# Reading a minibinder's interface with a DUF1795 protein

The starting design is a 65-residue minibinder that lays a long helix across its target, a DUF1795 domain-containing protein from Micromonosporaceae. Every structure and binding outcome here is computed, and none is measured.

Target: MELTYPSALSPAPPAFRLTLPDSWAERPHATASAFAVDTRSPADFTVNLVVLSTRVLVDATLDELVETAAAAHGTRMLDPQVHGRRHETIDGHDALLSAVTFRSDRLAFPLFQTQAALLVGQGTRHLVHAYATCPAAFADDYATTFRAIFASFRTS

Starting binder: RKAYVEMKSPGGDKPARFEIDYDDDDDPYDILQRLLQILSIFISIYLLFNNIFNDKDFFYFKLRI

Predicted starting complex, target first:
């Protein structure tokens, strides 16, 4: 028996593209599918985008998987407040978008984060989820940019 | 009956925990696969935040069926 990768049972993570503003730059990352930063970030926090892709073997809905991810947020977030969670269509996929503010024990100031999650693939699927984060004081400056980044997502 | 996975960081204040109710008719392999899926998501999210904060922190987990 020859074992191959990728395979139908072990598909590669989906290829994707996102459109970032001209001031943003990709950075290498050991574990994320993609990592980018705003080169015009405030001095005390680098505004960033992280994209993860997780293979899904169970028959779970997007809502169930997002609830699972949300349970993990408490290991790193203090005083989280969810300001909105809604479904949108992105590149023909049902996507679940959230906006949150929270504090970290590593920073003197609260953060604003927009989260997007979608299931990609047939059969064995991937949960693709993206996190765009800035200081809460700059939320008004970044909120539209973050939404535009997520709306630009394409799997091919 | 309850199966669960739990993940905690010494630096965090709130563990991640997920429980599954199951009975004698449930296949233990399917329950295990569900818990492992949940754990993989927990780990991915935890490691994501290491990159957002540019730190290295560690975690530990407990899994029971």
């Amino acid at each position: 028996m020859e074992l191959t990768y990728p395979s139908a049972l072990s598909p590669a993570p989906p290829a994707f593209r996102l459109t970032l503003p001209d001031s943003w730059a990709e950075r290498p990352h050991a574990t994320a599918s993609a990592f980018a930063v705003d080169t015009r970030s405030p001095a005390d926090f680098t505004v960033n985008l992280v994209v993860l892709s997780t293979r899904v073997l169970v028959d779970a809905t997007l809502d169930e998987l997002v609830e699972t991810a949300a349970a993990a947020h408490g290991t790193r977030m203090l005083d989280p407040q969810v300001h909105g969670r809604r479904h949108e269509t992105i590149d023909g996929h049902d996507a679940l978008l959230s906006a949150v503010t929270f504090r970290s024990d590593r920073l003197a100031f609260p953060l604003f984060q927009t989260q997007a999650a979608l299931l990609v693939g047939q059969g064995t699927r991937h949960l693709v989820h993206a996190y765009a984060t800035c200081p809460a004081a700059f939320a008004d400056d970044y909120a539209t940019t973050f939404r535009a980044i997520f709306a630009s997502f394409r799997t091919s | 009956r309850k199966a669960y996975v739990e993940m905690k960081s010494p630096g965090g204040d709130k563990p991640a925990r997920f429980e599954i109710d199951y009975d004698d008719d449930d296949d233990p392999y399917d329950i295990l696969q569900r818990l492992l899926q949940i754990l993989s998501i927990f780990i991915s999210i935890y490691l994501l935040f290491n990159n957002i904060f540019n730190d290295k922190d560690f975690f530990y987990f407990k899994l029971r069926i």

The binder's I38, I41, F42 and I45 meet the target helix carrying T68, A69 and A72. Farther along, its L48 reaches the target's sheet, while F49 and F53 settle near the target's F102. The binder's Q37 hydrogen-bonds to target backbone, and its D55 and D57 form salt bridges with the target's R106.

Mutations are always in the binder, and each variant is compared with its parent, the best design so far.

## The face of the binder's helix

Problem: Do R34A and I45Q give the target a stronger partner?

Solution: No, a weaker one is predicted, with no reliable pose. The binder's R34 only grazes the target, but I45 lies against the target's A69, A72, H73 and Y131. Glutamine's long, polar side chain may suit that spot poorly.

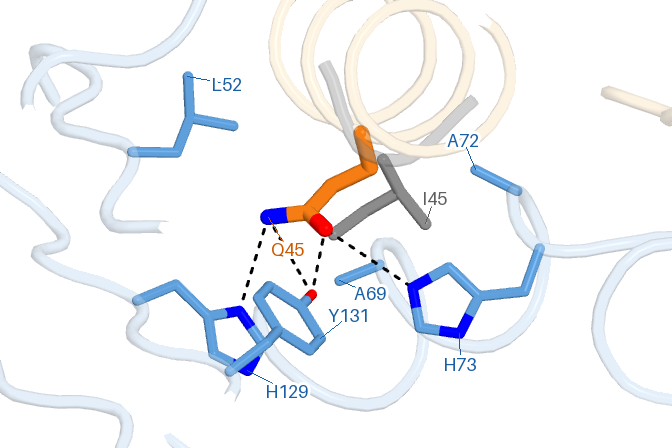
I45Q near the target's A69, A72, H73 and Y131, with the old side chain gray, the new one orange and target residues blue. Only one of the repeated predictions is pictured each time, with dashes for its possible hydrogen bonds; the text goes by what most predictions agree on, which may be fewer bonds.

Problem: Do Q33I, L48D, F49D and F53R damage the interface?

Solution: Yes, predicted binding suffers. The binder's Q33 is peripheral, but L48, F49 and F53 cover largely nonpolar target surface, including V50, M77 and F102. Burying charges there would be costly, which may explain why no convincing complex emerges.

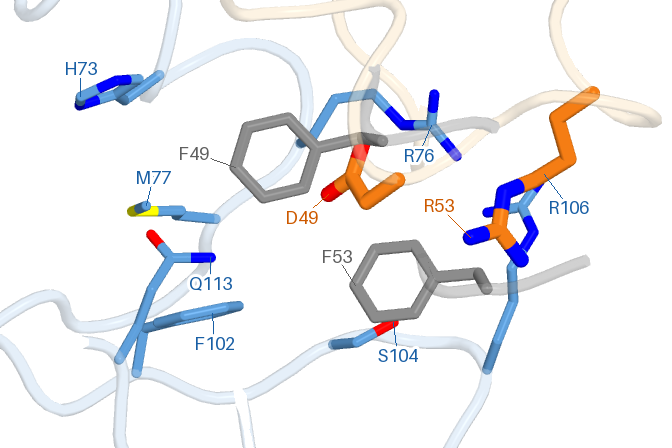
F53R and F49D, laid onto the parent's pose, near the target's H73, R76, M77 and F102.

Problem: Would M7T and I41W be expected to raise or lower binding?

Solution: Lower it, most likely, and the pose becomes uncertain. The binder's M7 touches the target's T75, and I41 fits against the target's T68 and A69. Threonine may fall short, or tryptophan may crowd the helices.

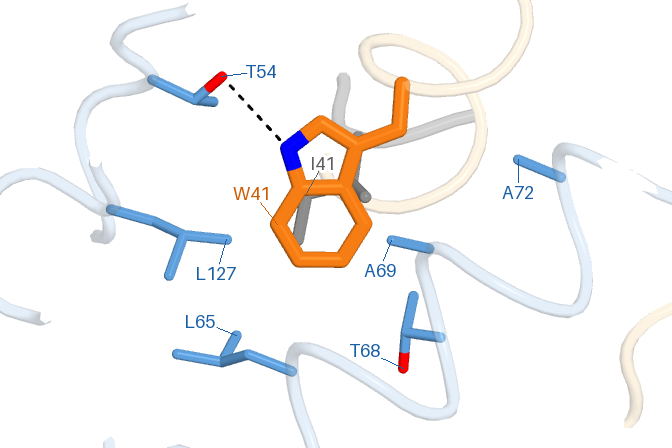
I41W near the target's L65, T68 and A69.

## The ends of the helix and their neighbors

Problem: Plainly, do K14P and I52V help or harm binding?

Solution: They are predicted to harm it, leaving no dependable pose. The binder's K14 skims the target's T75, and I52 skims the target's V50 and its surroundings. Such light contacts explain little, though proline could distort the binder's loop.

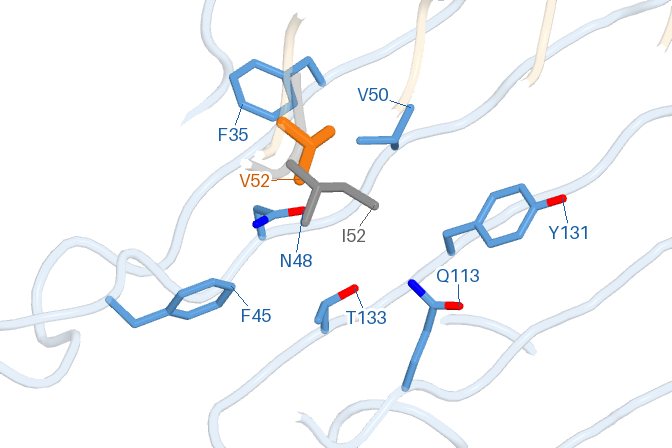
I52V near the target's F45, N48, V50 and T133.

Problem: What would you expect F18Y and Q37G to do to binding strength?

Solution: Probably weaken it, as the model no longer settles on a pose. The binder's F18 only brushes the target's T68, whereas Q37 hydrogen-bonds to the backbone of the target's R55 and L57. Glycine cannot supply those side-chain bonds and tends to loosen helices.

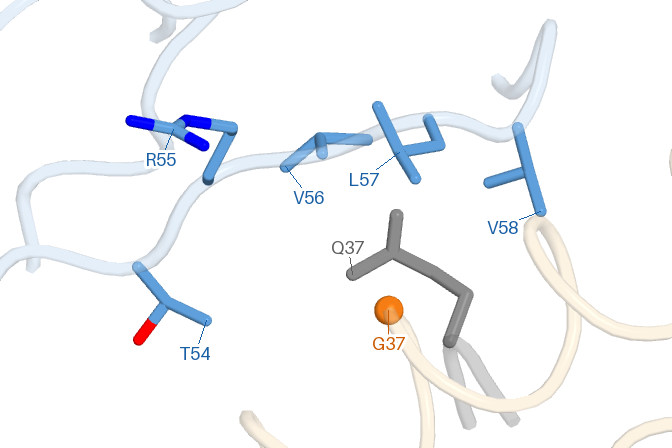
Q37G near the target's R55, V56, L57 and V58.

Problem: Any binding benefit from I41E, N50Q, I52R and F53Y?

Solution: None. The set is a predicted liability, with no trustworthy pose. The binder's N50 and I52 touch lightly, while F53 meets the target's F102, L107 and L111. Putting a charge at position 41, against the target's T68 and A69, is one plausible culprit.

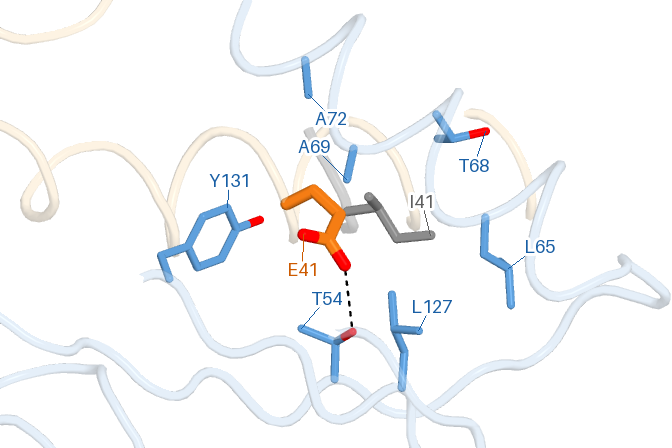
I41E near the target's L65, T68 and A69.

Problem: Do Q33E, R34M, I45M and F49Y make a stronger partner?

Solution: No, a weaker one in the model, which cannot place it securely. The binder's Q33 and R34 sit at the rim, while I45 and F49 flank the target's H73. A longer chain at 45 or an added hydroxyl at 49 may not fit.

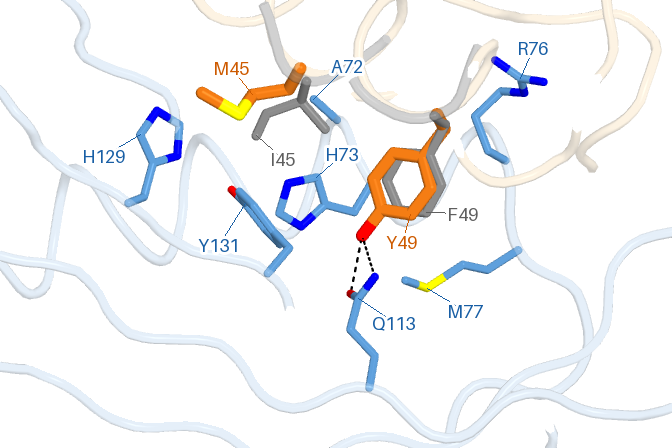
I45M and F49Y near the target's A72, H73, R76 and M77.

Problem: Do D13E and I41V damage the interface?

Solution: Yes, computed binding suffers and the pose is unresolved. The binder's D13 has no lasting contact, so suspicion falls on I41, where valine offers the target's T68 and A69 less surface. An effect through the loop remains possible.

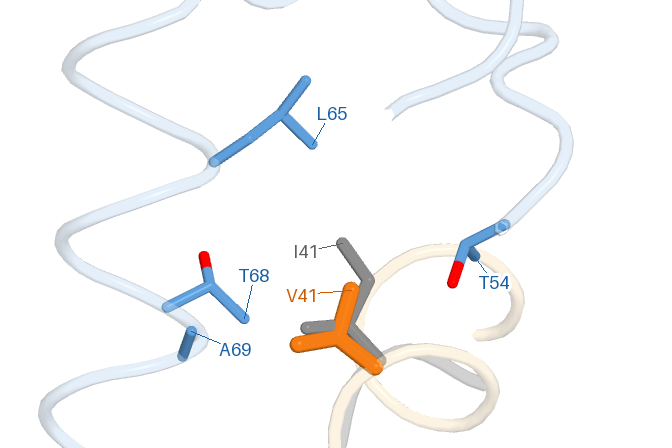
I41V near the target's L65, T68 and A69.

## The loops and the helix beside them

Problem: Should M7N and G11R raise or lower predicted binding?

Solution: Lower it, most likely, with no clear placement. Asparagine gives up the nonpolar chain that the binder's M7 rests against the target's T75. The binder's G11 makes no steady contact, but replacing glycine can restrict a turn.

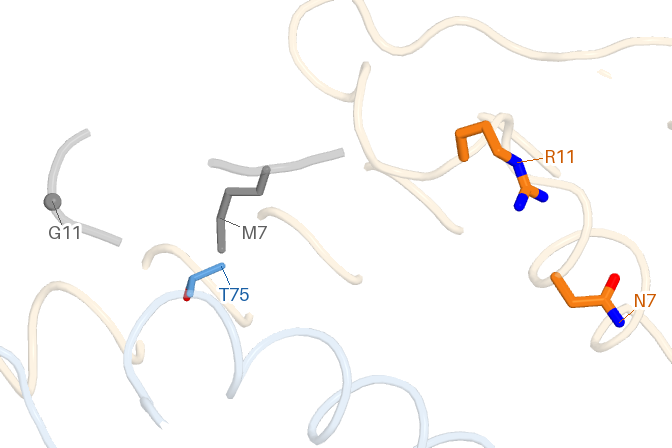
M7N and G11R, laid onto the parent's pose, with the target's T75.

Problem: Do R34F, Y46E, I52H and D57Y help or harm?

Solution: They harm predicted binding, and no firm pose remains. The binder's R34, Y46 and I52 touch the target lightly or inconsistently. D57Y forfeits a salt bridge with the target's R106, but the cause cannot be singled out.

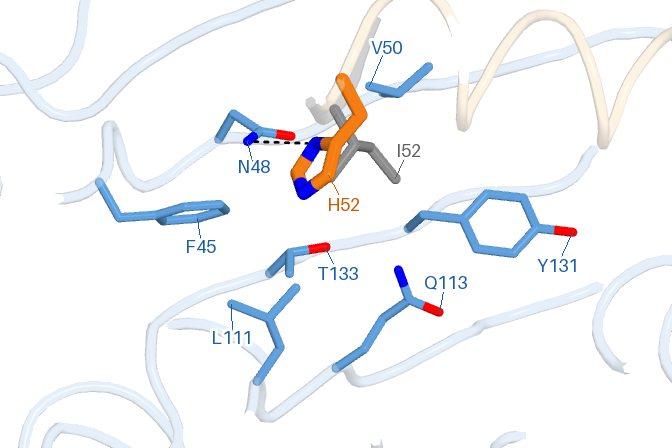
I52H near the target's F45, V50, Q113 and T133.

Problem: What should K14N and I52S do to the strength of binding?

Solution: Probably weaken it, since the modelled complex loses definition. Both binder residues make only glancing contacts, which leaves the result poorly explained. Serine may be too small to cover the target's V50.

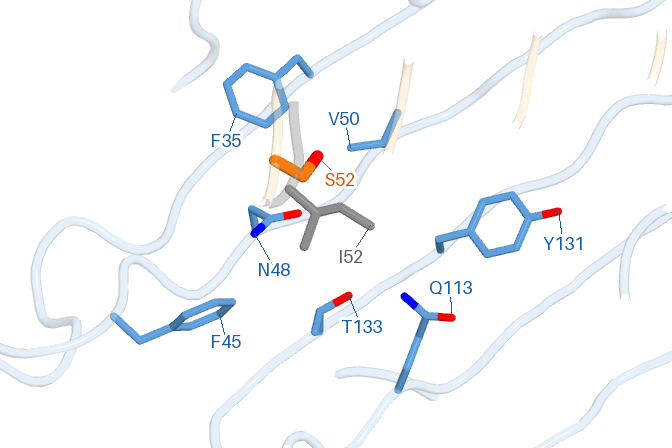
I52S near the target's F45, N48 and V50.

Problem: Is there any benefit from G12T, D13V, Q37W and S44Y?

Solution: None; they are a computed liability, without a credible pose. The binder's G12 and D13 lack steady contacts, and S44 grazes the target's L52 and T54. Tryptophan at 37 probably disrupts the bonds to target backbone, and either new ring could crowd the interface.

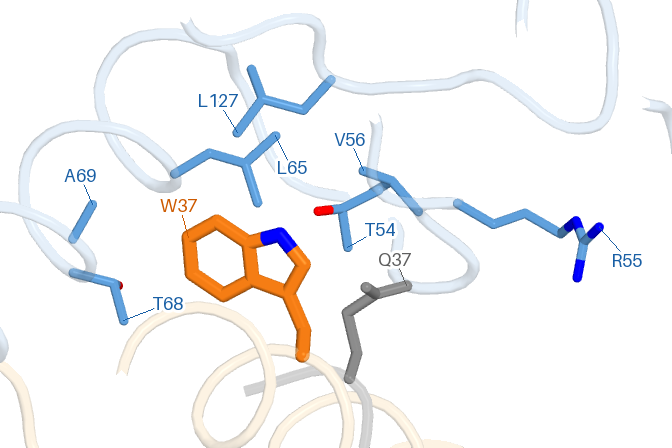
Q37W near the target's R55, V56 and L65.

Problem: Do I45F and F53E offer the target a stronger partner?

Solution: No, a weaker one is expected, and its position is uncertain. A ring at binder position 45 may be too bulky beside the target's A69 and A72. Glutamate at 53 trades aromatic contact with the target's F102 for a charge.

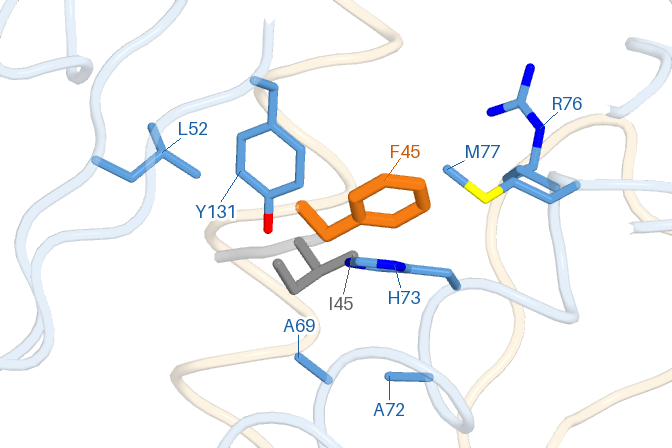
I45F near the target's A69, A72, H73 and Y131.

## Around the target's helix and sheet

Problem: Do I38S and F42R damage the interface?

Solution: Yes, binding likely suffers, and the model finds no assured pose. The binder's I38 and F42 both cover the target's T68, with F42 extending to the target's A71 and A72. Those methyl groups presumably prefer nonpolar neighbors.

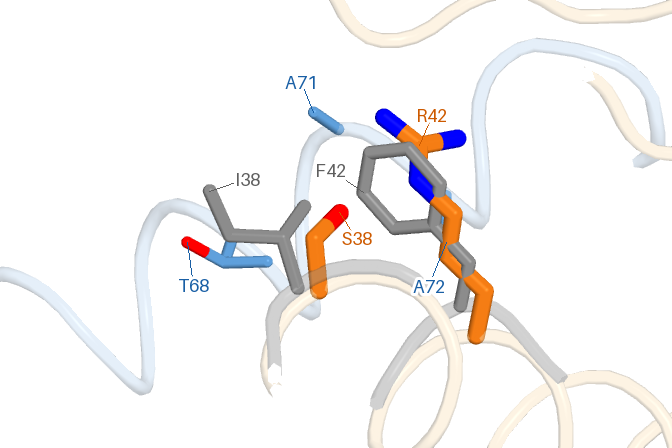
F42R and I38S near the target's T68, A71 and A72.

Problem: Would R1G and F18I be expected to raise or lower binding?

Solution: Raise it, most likely, and this variant becomes the parent. Binder position 1 has no steady contact before or after. Where F18 only brushed the target's T68, I18 nestles against the target's T68 and A71. The binder's I41 also gains the target's L65, and its N51 gains the target's V50. Branched isoleucine suits a strand and may fit better, though R1G could contribute.

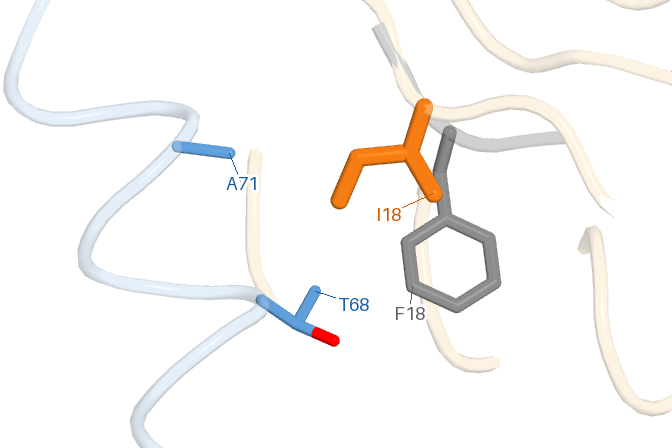
F18I near the target's T68 and A71.

Problem: Do K14E and I52G help or harm the new parent?

Solution: They harm predicted binding greatly, leaving no reliable pose. The binder's K14 skirts the target's G74 and T75, and I52 lightly meets the target's sheet. These contacts hardly explain so large a drop, though glycine may fray the helix.

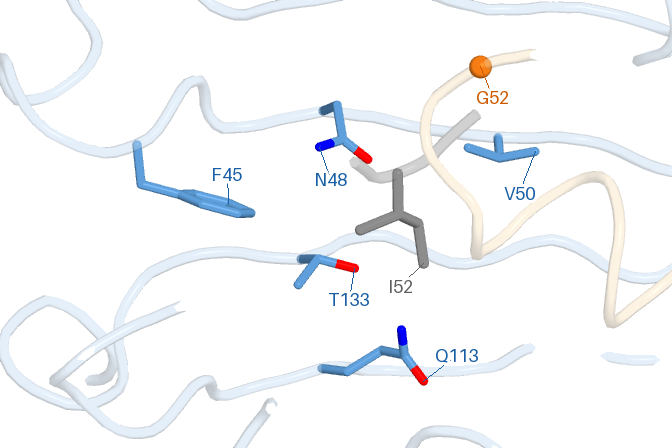
I52G, laid onto the parent's pose, near the target's F45, N48 and V50.

Problem: What would you expect from Q37A, I38L, I41L and F42Y?

Solution: Probably much weaker binding, with the placement in doubt. Alanine cannot keep the bonds from the binder's Q37 to the backbone of the target's R55, L57 and V58. The other mutations look conservative, but together they reshape the surface facing the target's T68.

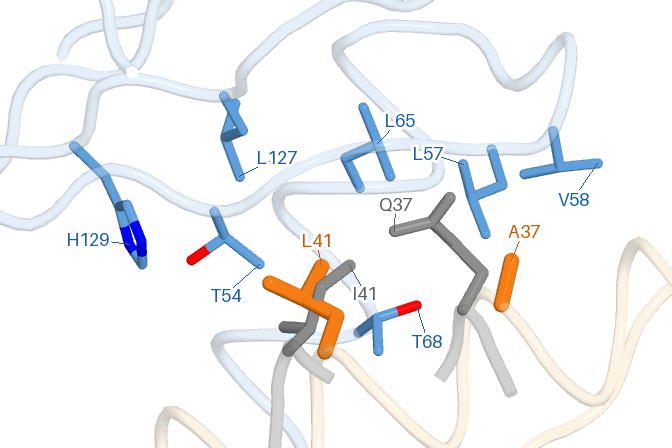
I41L and Q37A near the target's L57, V58, L65 and T68.

Problem: Any binding benefit from F42L, I45V, L48A and F49D?

Solution: None. They are a large predicted liability, and no convincing complex forms. All shrink side chains that contact the target. F49D is a reasonable suspect, replacing the binder's ring against the target's H73, R76 and M77 with a short, charged group.

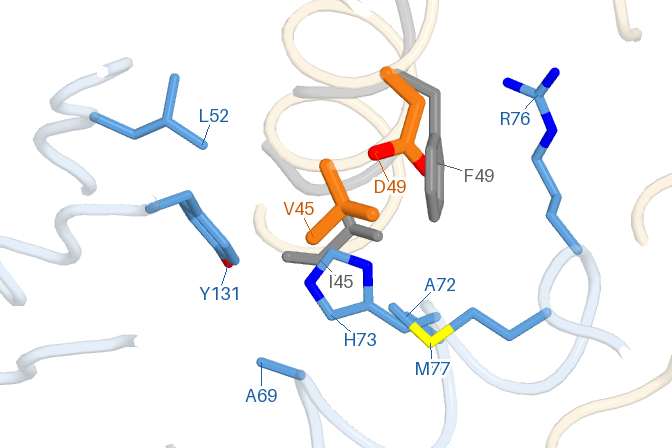
I45V and F49D near the target's A72, H73, R76 and M77.

Problem: Do S44K, I45T, L48A and N51I give the target a stronger partner?

Solution: Yes, a far stronger one is predicted, and these mutations are kept. The binder's S44 hydrogen-bonded to the target's T54; K44 rests against that residue and bonds to the backbone of the target's S53. The binder's T45 retains only the target's A72, and A48 meets the target's L52 instead of V50 and Y131. The binder's I51 gives up a hydrogen bond to the target's T31 but brings a nonpolar chain to the target's F35 and V50.

Elsewhere, the binder's G12 and D13 gain backbone hydrogen bonds with the target's G74, T75 and M77, while its M7 and Q37 shed some contacts. Smaller side chains at 45 and 48 may let the binder reseat, though no mutation earns the credit alone. L48A appeared in the previous variant too, so its company evidently matters.

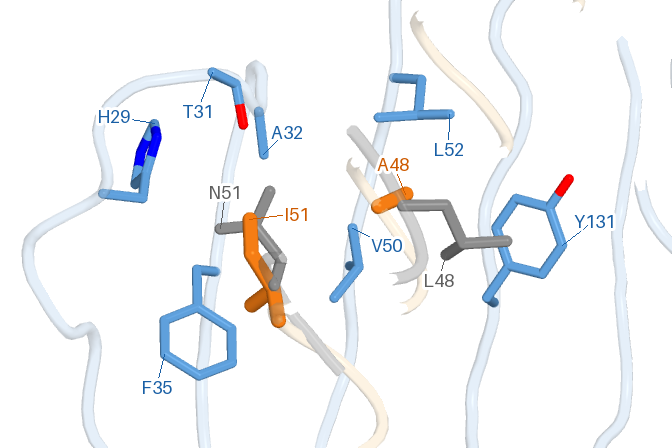
N51I and L48A near the target's F35, V50 and L52.

## What this target wants

The best design carries R1G, F18I, S44K, I45T, L48A and N51I. It is predicted to bind far better than the start, with a confidently modelled interface.

Final binder: GKAYVEMKSPGGDKPARIEIDYDDDDDPYDILQRLLQILSIFIKTYLAFNIIFNDKDFFYFKLRI

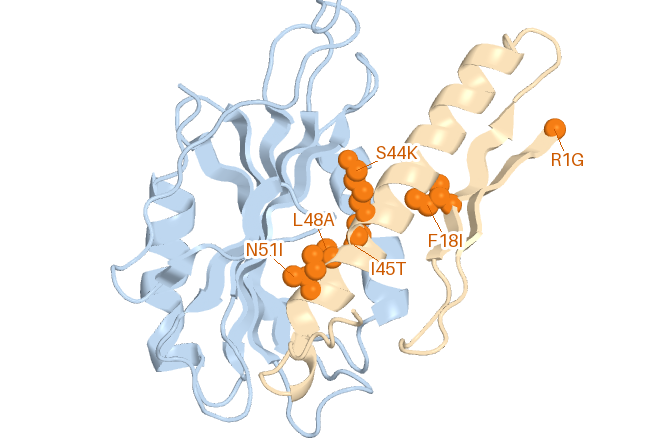
The final complex, with the target pale blue, the binder pale orange and side chains that differ from the start as orange spheres.

The predictions favor nonpolar binder residues around the target's T68: isoleucines at 18, 38 and 41, and phenylalanine at 42. They favor phenylalanines at binder positions 49 and 53 near the target's F102, and isoleucines at 51 and 52 over the target's V50. Between these patches, the binder's small T45 and A48 work in combination with K44 and I51.

The favored polar contacts mostly reach target backbone, from the binder's Q37, K44 and loop residues 12 to 14. The predictions argue against charges at binder positions 41, 42, 49 and 53, bulk at 41 or 45, and replacing Q37 or I52. Because every variant combines mutations, each of these preferences remains an inference.